The starting design was a 63-residue minibinder that laid its first and third helices against a mostly helical surface of the target, an RNA polymerase sigma factor 70 region 4 type 2 domain-containing protein from a Verrucomicrobiota bacterium. All structures and binding outcomes described here were predicted computationally, not measured.

Target sequence: MVGKEATTGLGNTLVDEIEARNVWGFQISVSAPKQNLAQLYRFCFLMLGDSGKAQEVFQRTLHEAARRAAREGLPNERFWLFRDARWRCLEASETDLQAEPLEIEEQEITAGTASQIERLEPIQLAIWISAAPEPQRTALAFFYLDEFDHREIADLAELKLSELSRLLAVGRRQFQAWLGATFPERPPV

Starting binder sequence: SDYNKRLELMDSIFDLLDDEDKDVDKEVEKLRKEIEKVDDENFRKFLRFILDAVIEVRKIRQQ

Folding the sequences together gives this model.
Amino acid sequence: MVGKEATTGLGNTLVDEIEARNVWGFQISVSAPKQNLAQLYRFCFLMLGDSGKAQEVFQRTLHEAARRAAREGLPNERFWLFRDARWRCLEASETDLQAEPLEIEEQEITAGTASQIERLEPIQLAIWISAAPEPQRTALAFFYLDEFDHREIADLAELKLSELSRLLAVGRRQFQAWLGATFPERPPV
Amino acid sequence: SDYNKRLELMDSIFDLLDDEDKDVDKEVEKLRKEIEKVDDENFRKFLRFILDAVIEVRKIRQQ
């Protein structure tokens, strides 16, 4: 069904916080060109928190796409690539013990967050996302990839849109708490 | 056959990821020429996308 609106209360909250560091002229911390396959690698990296494992899944997914292209013509839609990569990432990272993400009260509010995001390294974000239990991990990985809108993410993650919205709301609170713990403020002099 | 040759070309593209310190400009140029020899237009386009992505992934991993 088309035309269903994404929730406004959570929609782009995580993206909005990143963009707030660059109030003008800055258009997204995502610097990758649209429609290139490097985004597939980035997704695998966020899902696995490990560059070597991400490379392996990236290569396996593209090998299978090539096999399909040789038999059936052009590789299928980009949704297929990301669905296959997601399943391969899940197989590679069997982390079956974590039932739910830790609930953390929303604390370190606004002023410190922009400075903390500025210090964030891609590997730190990937380690944090890859440690989340499913389906939170998938939702966060696709959200941070910034390749797909919320309806597309819900489809790729096999979630209802309302469930995705809830997971992203939880993720925002957890992200802010994690940033505060990772980059604690120093007291003003 | 030619399917296997196409996969071997794809594997050669992926070999660029195996050594981060290697200067790959010459090998990339060689691979671009080999890709343009692929008869199947769709597969040729796909290989171009893969090569461009691998070059970008090398940059990502250096970050």

Binder helix 1 followed the target from Gln55 to Ala70, with its own Met10 and Phe14 against target Leu62 and His63. Helix 3 also covered target Leu62 and extended across Leu37, Ala38, Tyr41 and Arg42. Each round applied swaps to the incumbent, the best binder so far.

Round 1 tested Leu17Gln/Asn42Ile/Ala53Ile. Leu17 had rested on target Gln55, Asn42 had grazed target Leu74, and Ala53 had sat against target Leu37 and Ala38. The variant ranked far lower and could not be placed reliably on the target. Crowding by the branched isoleucine at position 53 was one possible cause, although the swaps were not separated.

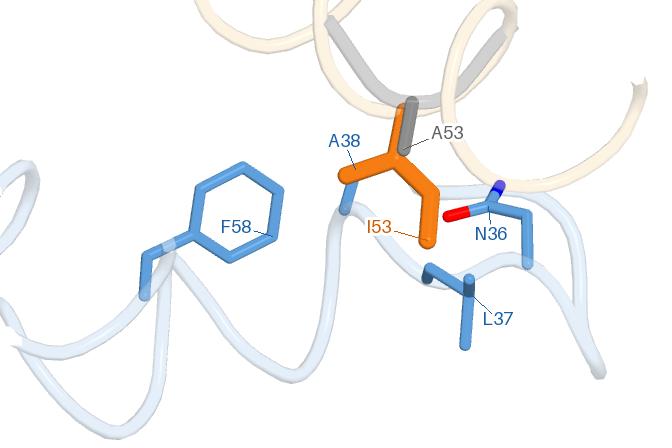
Ala53Ile overlaid on the earlier pose, with the old side chain gray, the new one orange, and target Asn36, Leu37, Ala38 and Phe58 blue. Here and below, any dashes link polar atoms that lie close in one sampled model; a bond that most other predictions lack is treated as absent in the text.

Round 2 made the single swap Phe14Leu in helix 1, where the ring had contacted target Gln59, Leu62 and His63. It was predicted to be highly damaging, leaving no dependable binding mode. In this background, the smaller leucine may have filled too little of the space against the target helix.

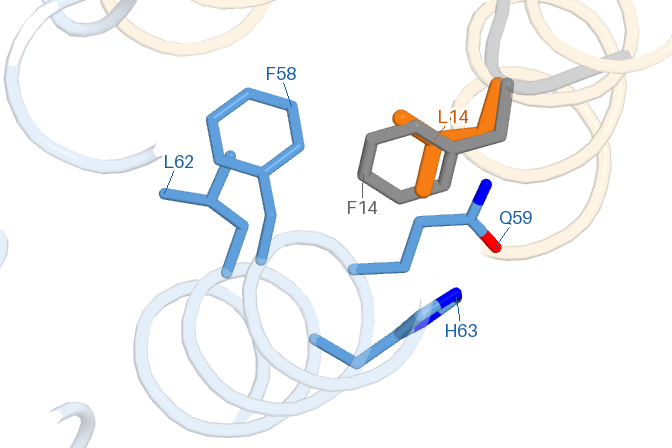
Phe14Leu overlaid on the earlier pose, beside target Phe58, Gln59, Leu62 and His63.

In round 3, Arg6Phe/Ile50Val replaced a helix 1 arginine that lacked a consistent partner and a helix 3 isoleucine that lay on target Leu62. The modelled interface improved, and both swaps were carried forward. Phe6 gained target Ala66 and Val50 kept Leu62, while binder Phe43 and Phe46 lost target Ala66 and Leu62, respectively. An aromatic ring plausibly covered the small, nonpolar alanine better than arginine had, but the valine could also have contributed.

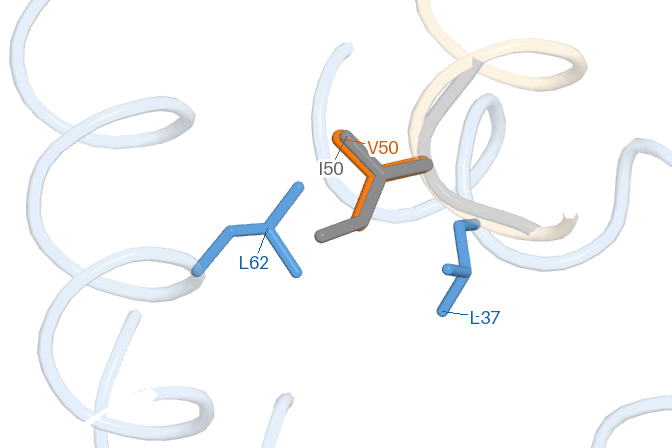
Ile50Val near target Leu37 and Leu62, with the old binder superimposed on the new pose.

Round 4 combined Phe14Leu/Phe43Trp/Phe49Leu. Phe14 had touched target Gln59, Leu62 and His63, Phe43 now lay on target Ala70, and Phe49 on target Leu37. The combination ranked higher and became the incumbent. Leu14 kept the same partners and added a backbone hydrogen bond to target Gln59, Trp43 met target Ala69, and Leu49 stayed on Leu37. Binder Leu17 also reached target Phe58, although Met10 lost target His63. Since Phe14Leu had been so damaging in round 2, its effect apparently depended on the accompanying swaps or those inherited from round 3.

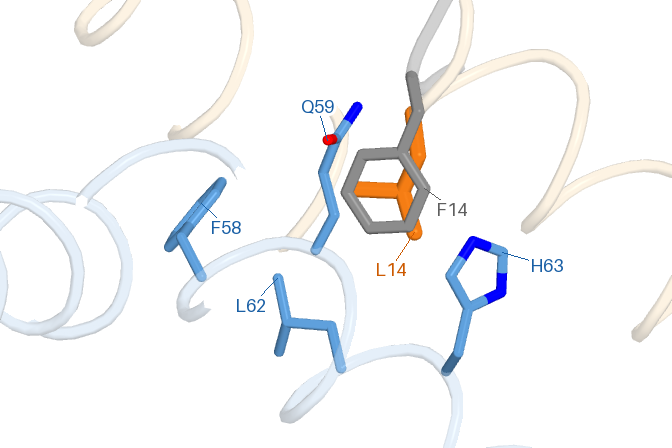
Phe14Leu with target Phe58, Gln59, Leu62 and His63.

Round 5 introduced Leu17Ala/Val50Asp. Leu17 had spanned target Gln55, Phe58 and Gln59, and Val50 had contacted target Leu62. The pair was expected to reduce affinity sharply, and no credible complex emerged. Burying a carboxylate against leucine is generally costly, and alanine would have removed much of the packing at position 17, so either could have been responsible.

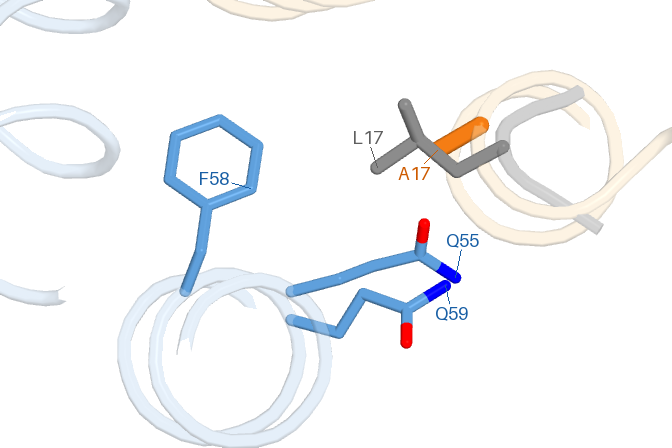
Leu17Ala superimposed on the earlier pose, with target Gln55, Phe58 and Gln59.

Round 6 examined Asp11Asn, at a helix 1 aspartate hydrogen-bonded to target His63. The design ranked lower. Asn11 still made the hydrogen bond, so the contacts alone did not explain the decline. A charged carboxylate may have been a better partner for the histidine than a neutral amide.

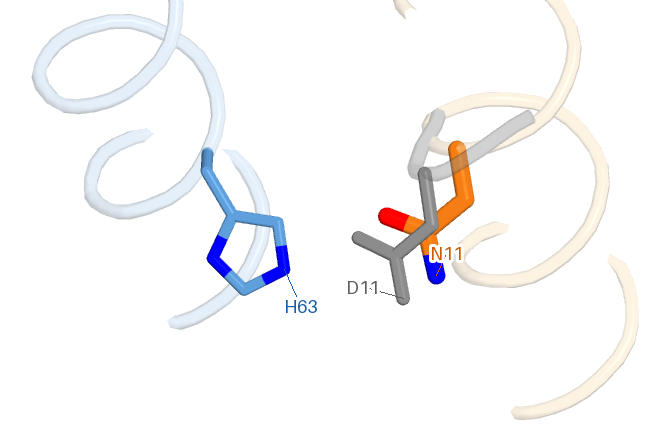
Asp11Asn beside target His63.

In round 7, Ala53Trp replaced the helix 3 methyl group that rested against target Leu37. The modelled interface deteriorated severely, and the binder's placement became uncertain. This isolated swap suggested that the helix passed too close to the target here to accommodate an indole ring.

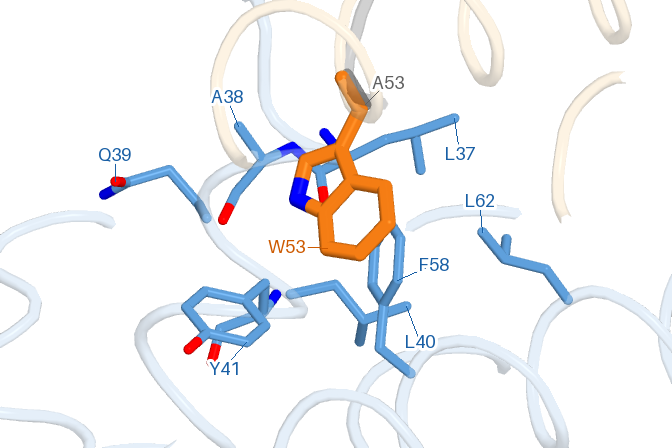
Ala53Trp overlaid on the earlier pose, among target residues including Leu37, Ala38, Tyr41 and Phe58.

Round 8 tried Met10Thr in helix 1, where methionine had bridged target Leu62 and Ala66. The swap was predicted to be tolerated, with essentially no change in rank, and the incumbent stayed. The shorter threonine kept only Ala66, implying that reaching Leu62 from this position mattered little.

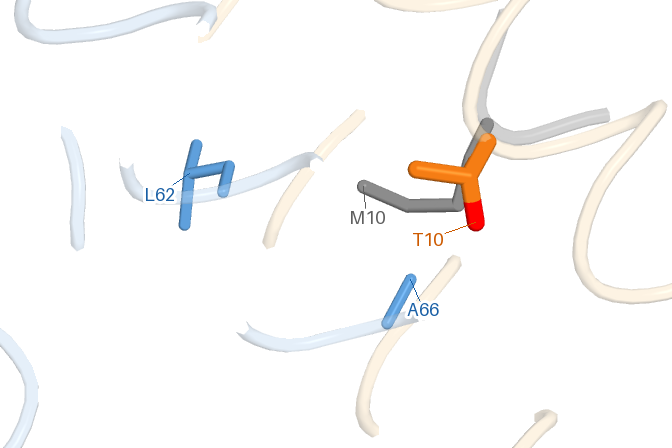
Met10Thr with target Leu62 and Ala66.

Round 9 altered helix 3 with Asn42Arg/Trp43Gln/Glu56Arg. Asn42 had skimmed target Leu74, Trp43 had covered target Ala69, and Glu56 had touched target Ala38 while forming a salt bridge with target Arg42. Together, the swaps were expected to reduce affinity. The binder's new Arg42 remained marginal, Gln43 had no lasting contact, and Arg56 kept Ala38 without the salt bridge. Elsewhere, binder Asp18 gained a hydrogen bond to target Gln59, and Ile60 lost target Tyr41. Charge repulsion at position 56 and lost aromatic packing at position 43 were both plausible causes.

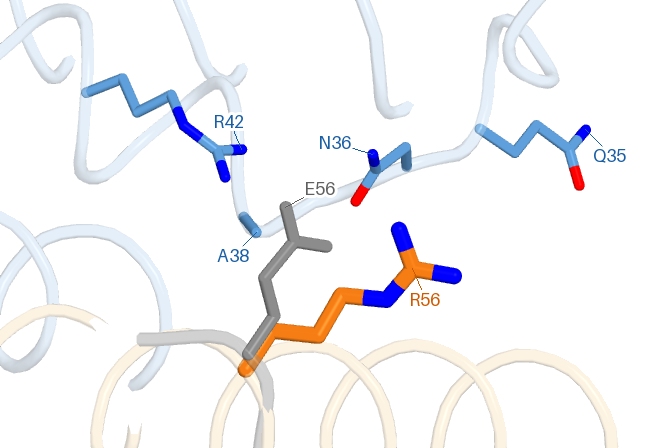
Glu56Arg with target Gln35, Asn36, Ala38 and Arg42.

Round 10 made Tyr3Lys near the start of helix 1, where tyrosine had leaned on target Ala70. This swap was predicted to be advantageous and entered the incumbent. Lys3 preserved that packing and added a hydrogen bond to the Ala70 backbone. Binder Leu7 also gained target Ala70, while Met10 lost target Leu62. The flexible lysine may have helped through its new bond or by letting the helix settle more closely than the ring had allowed.

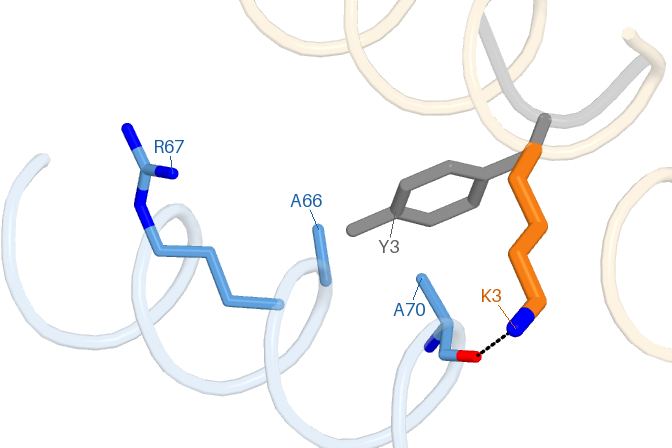
Tyr3Lys with target Ala66, Arg67 and Ala70.

Round 11 tested Trp43Asp/Ala53Tyr/Glu56Val. Trp43 had lain across target Ala69 and Ala70, Ala53 against target Leu37, and Glu56 against target Ala38 and Arg42. The variant ranked far below the incumbent, with no trustworthy docked arrangement. Tyrosine probably crowded position 53, as inferred for tryptophan, but the other swaps also removed an aromatic surface and the charge needed for the salt bridge.

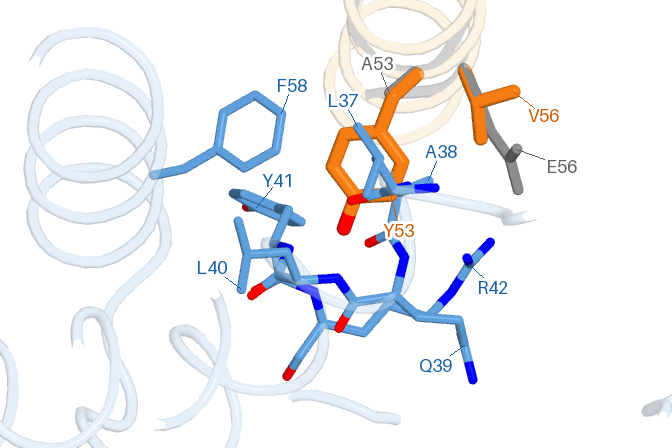
Ala53Tyr/Glu56Val overlaid on the earlier pose, near target residues including Leu37, Ala38, Tyr41 and Arg42.

Round 12 brought together Asp18Asn/Trp43Leu/Val57Trp. Asp18 had hydrogen-bonded to target Gln55 and Gln59, Trp43 had covered target Ala69 and Ala70, and Val57 had nestled among target Ala38, Tyr41 and Phe58. The modelled interface deteriorated greatly, and no binding geometry could be assigned with confidence. Tryptophan may have overfilled the valine's site, though its effect could not be separated from the others.

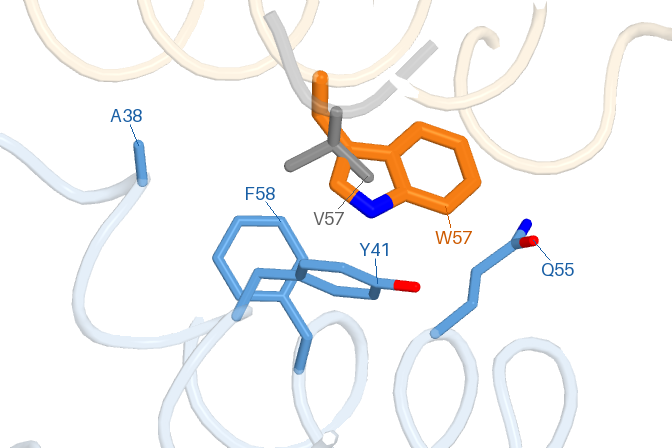
Val57Trp with target Ala38, Tyr41, Gln55 and Phe58.

In round 13, Phe46Tyr/Leu49Pro/Val57Leu changed the nonpolar face of helix 3. Phe46 had contacted target Leu62 and Ala65, Leu49 target Leu37, and Val57 target Ala38, Tyr41 and Phe58. The set was predicted to be strongly damaging. Tyr46 met target Pro75 instead, Pro49 scarcely reached Leu37, and Leu57 lost Ala38. Binder Phe6 also lost target Ala69 and Ala70, and Val50 lost target Leu62. Such scattered losses were consistent with proline distorting the helix, although the added hydroxyl or the larger leucine could also have shifted the fit.

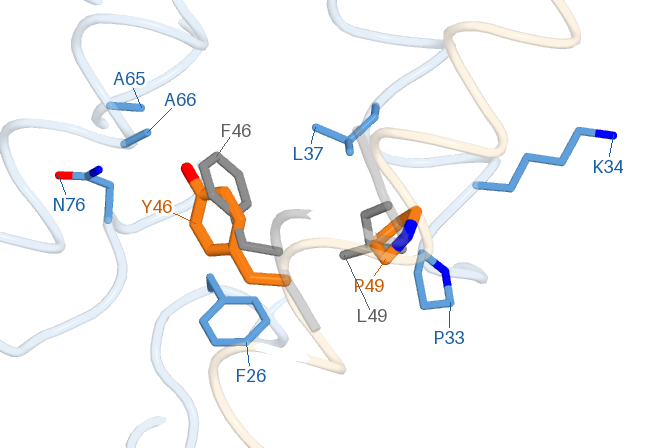
Phe46Tyr/Leu49Pro with target residues including Leu37, Ala65, Ala66 and Asn76.

Round 14 paired Lys3Glu/Arg61Lys. Lys3 had touched target Ala70 and bonded to its backbone, while Arg61 had lain against target Tyr41 and hydrogen-bonded to Ser51 and Gln55. The rank was about the same, so the incumbent was retained. Glu3 kept the packing without the hydrogen bond, Lys61 kept Tyr41 and the Gln55 bond, and binder Asn42 gained target Pro75. Unless these changes offset one another, neither lost bond was essential, which weakened the hydrogen-bond explanation for round 10.

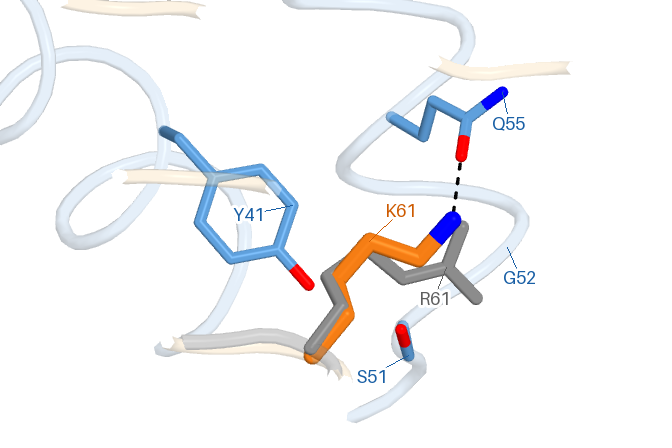
Arg61Lys with target Tyr41, Ser51, Gly52 and Gln55.

Round 15 applied Ala53Tyr/Glu56Ala/Arg61Leu. Ala53 had faced target Leu37, Glu56 had engaged target Ala38 and Arg42, and Arg61 had contacted target Tyr41, Ser51 and Gln55. A large reduction in affinity was expected, and the binder had no well-defined position. Bulk at position 53 was again a likely cause, possibly compounded by removing the side chains that supplied the salt bridge and nearby hydrogen bonds.

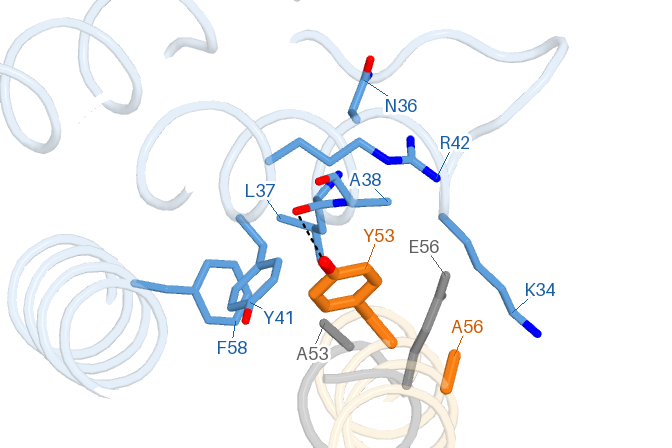
Ala53Tyr/Glu56Ala with target residues including Leu37, Ala38, Tyr41 and Arg42.

Round 16 tested Leu49Met at a helix 3 contact with target Leu37. The modelled interface held roughly steady, and the swap was not adopted. Methionine kept Leu37 and also reached target Gln35, suggesting that another nonpolar side chain could serve here but gained little from the extra reach.

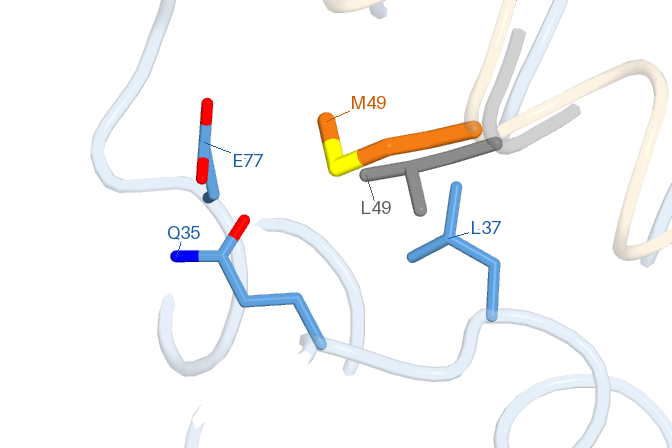
Leu49Met with target Gln35, Leu37 and Glu77.

The best design overall was the incumbent from round 10. It carried Tyr3Lys/Arg6Phe/Phe14Leu/Phe43Trp/Phe49Leu/Ile50Val, ranked far higher than the starting design and had a confidently predicted interface.

Final binder sequence: SDKNKFLELMDSILDLLDDEDKDVDKEVEKLRKEIEKVDDENWRKFLRLVLDAVIEVRKIRQQ

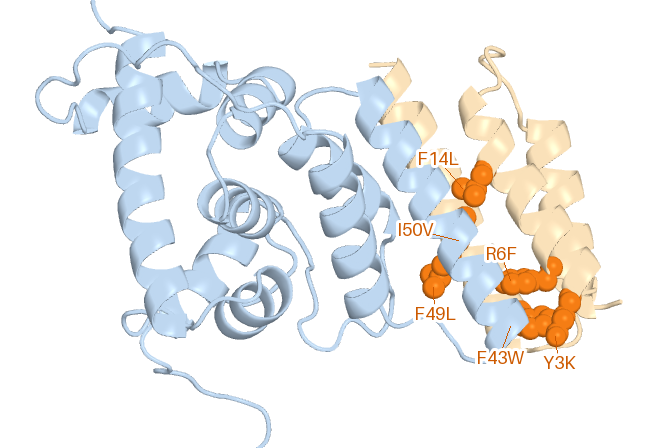
The whole final complex, with the target pale blue, the binder pale orange, and side chains that differ from the start shown as orange spheres.

The predictions favored a binder with a nonpolar face spread across helices 1 and 3. Aromatic Phe6 and Trp43 covered the target's alanine-rich patch around Ala69 and Ala70, while binder Leu14, Phe46 and Val50 surrounded target Leu62. Leucine or methionine at position 49 and alanine at 53 suited target Leu37, and binder Leu17 and Val57 met target Phe58. Many of these preferences came from combined swaps, and leucine at 14 was accepted only alongside other changes.

Among polar contacts, the predictions preferred aspartate to asparagine at position 11, opposite target His63. The best-ranked designs also kept Glu56 facing target Arg42, Asp18 near the target's glutamines, and arginine or lysine at 61 bonded to target Gln55. Position 3 favored lysine over tyrosine without evidently needing a positive charge, and position 10 tolerated threonine. The clearest feature to avoid was bulk at position 53. On the weaker evidence of combined swaps, the predictions also disfavored larger residues at 57, charge at 50, proline at 49, and loss of Leu17, Trp43 or the Glu56 salt bridge.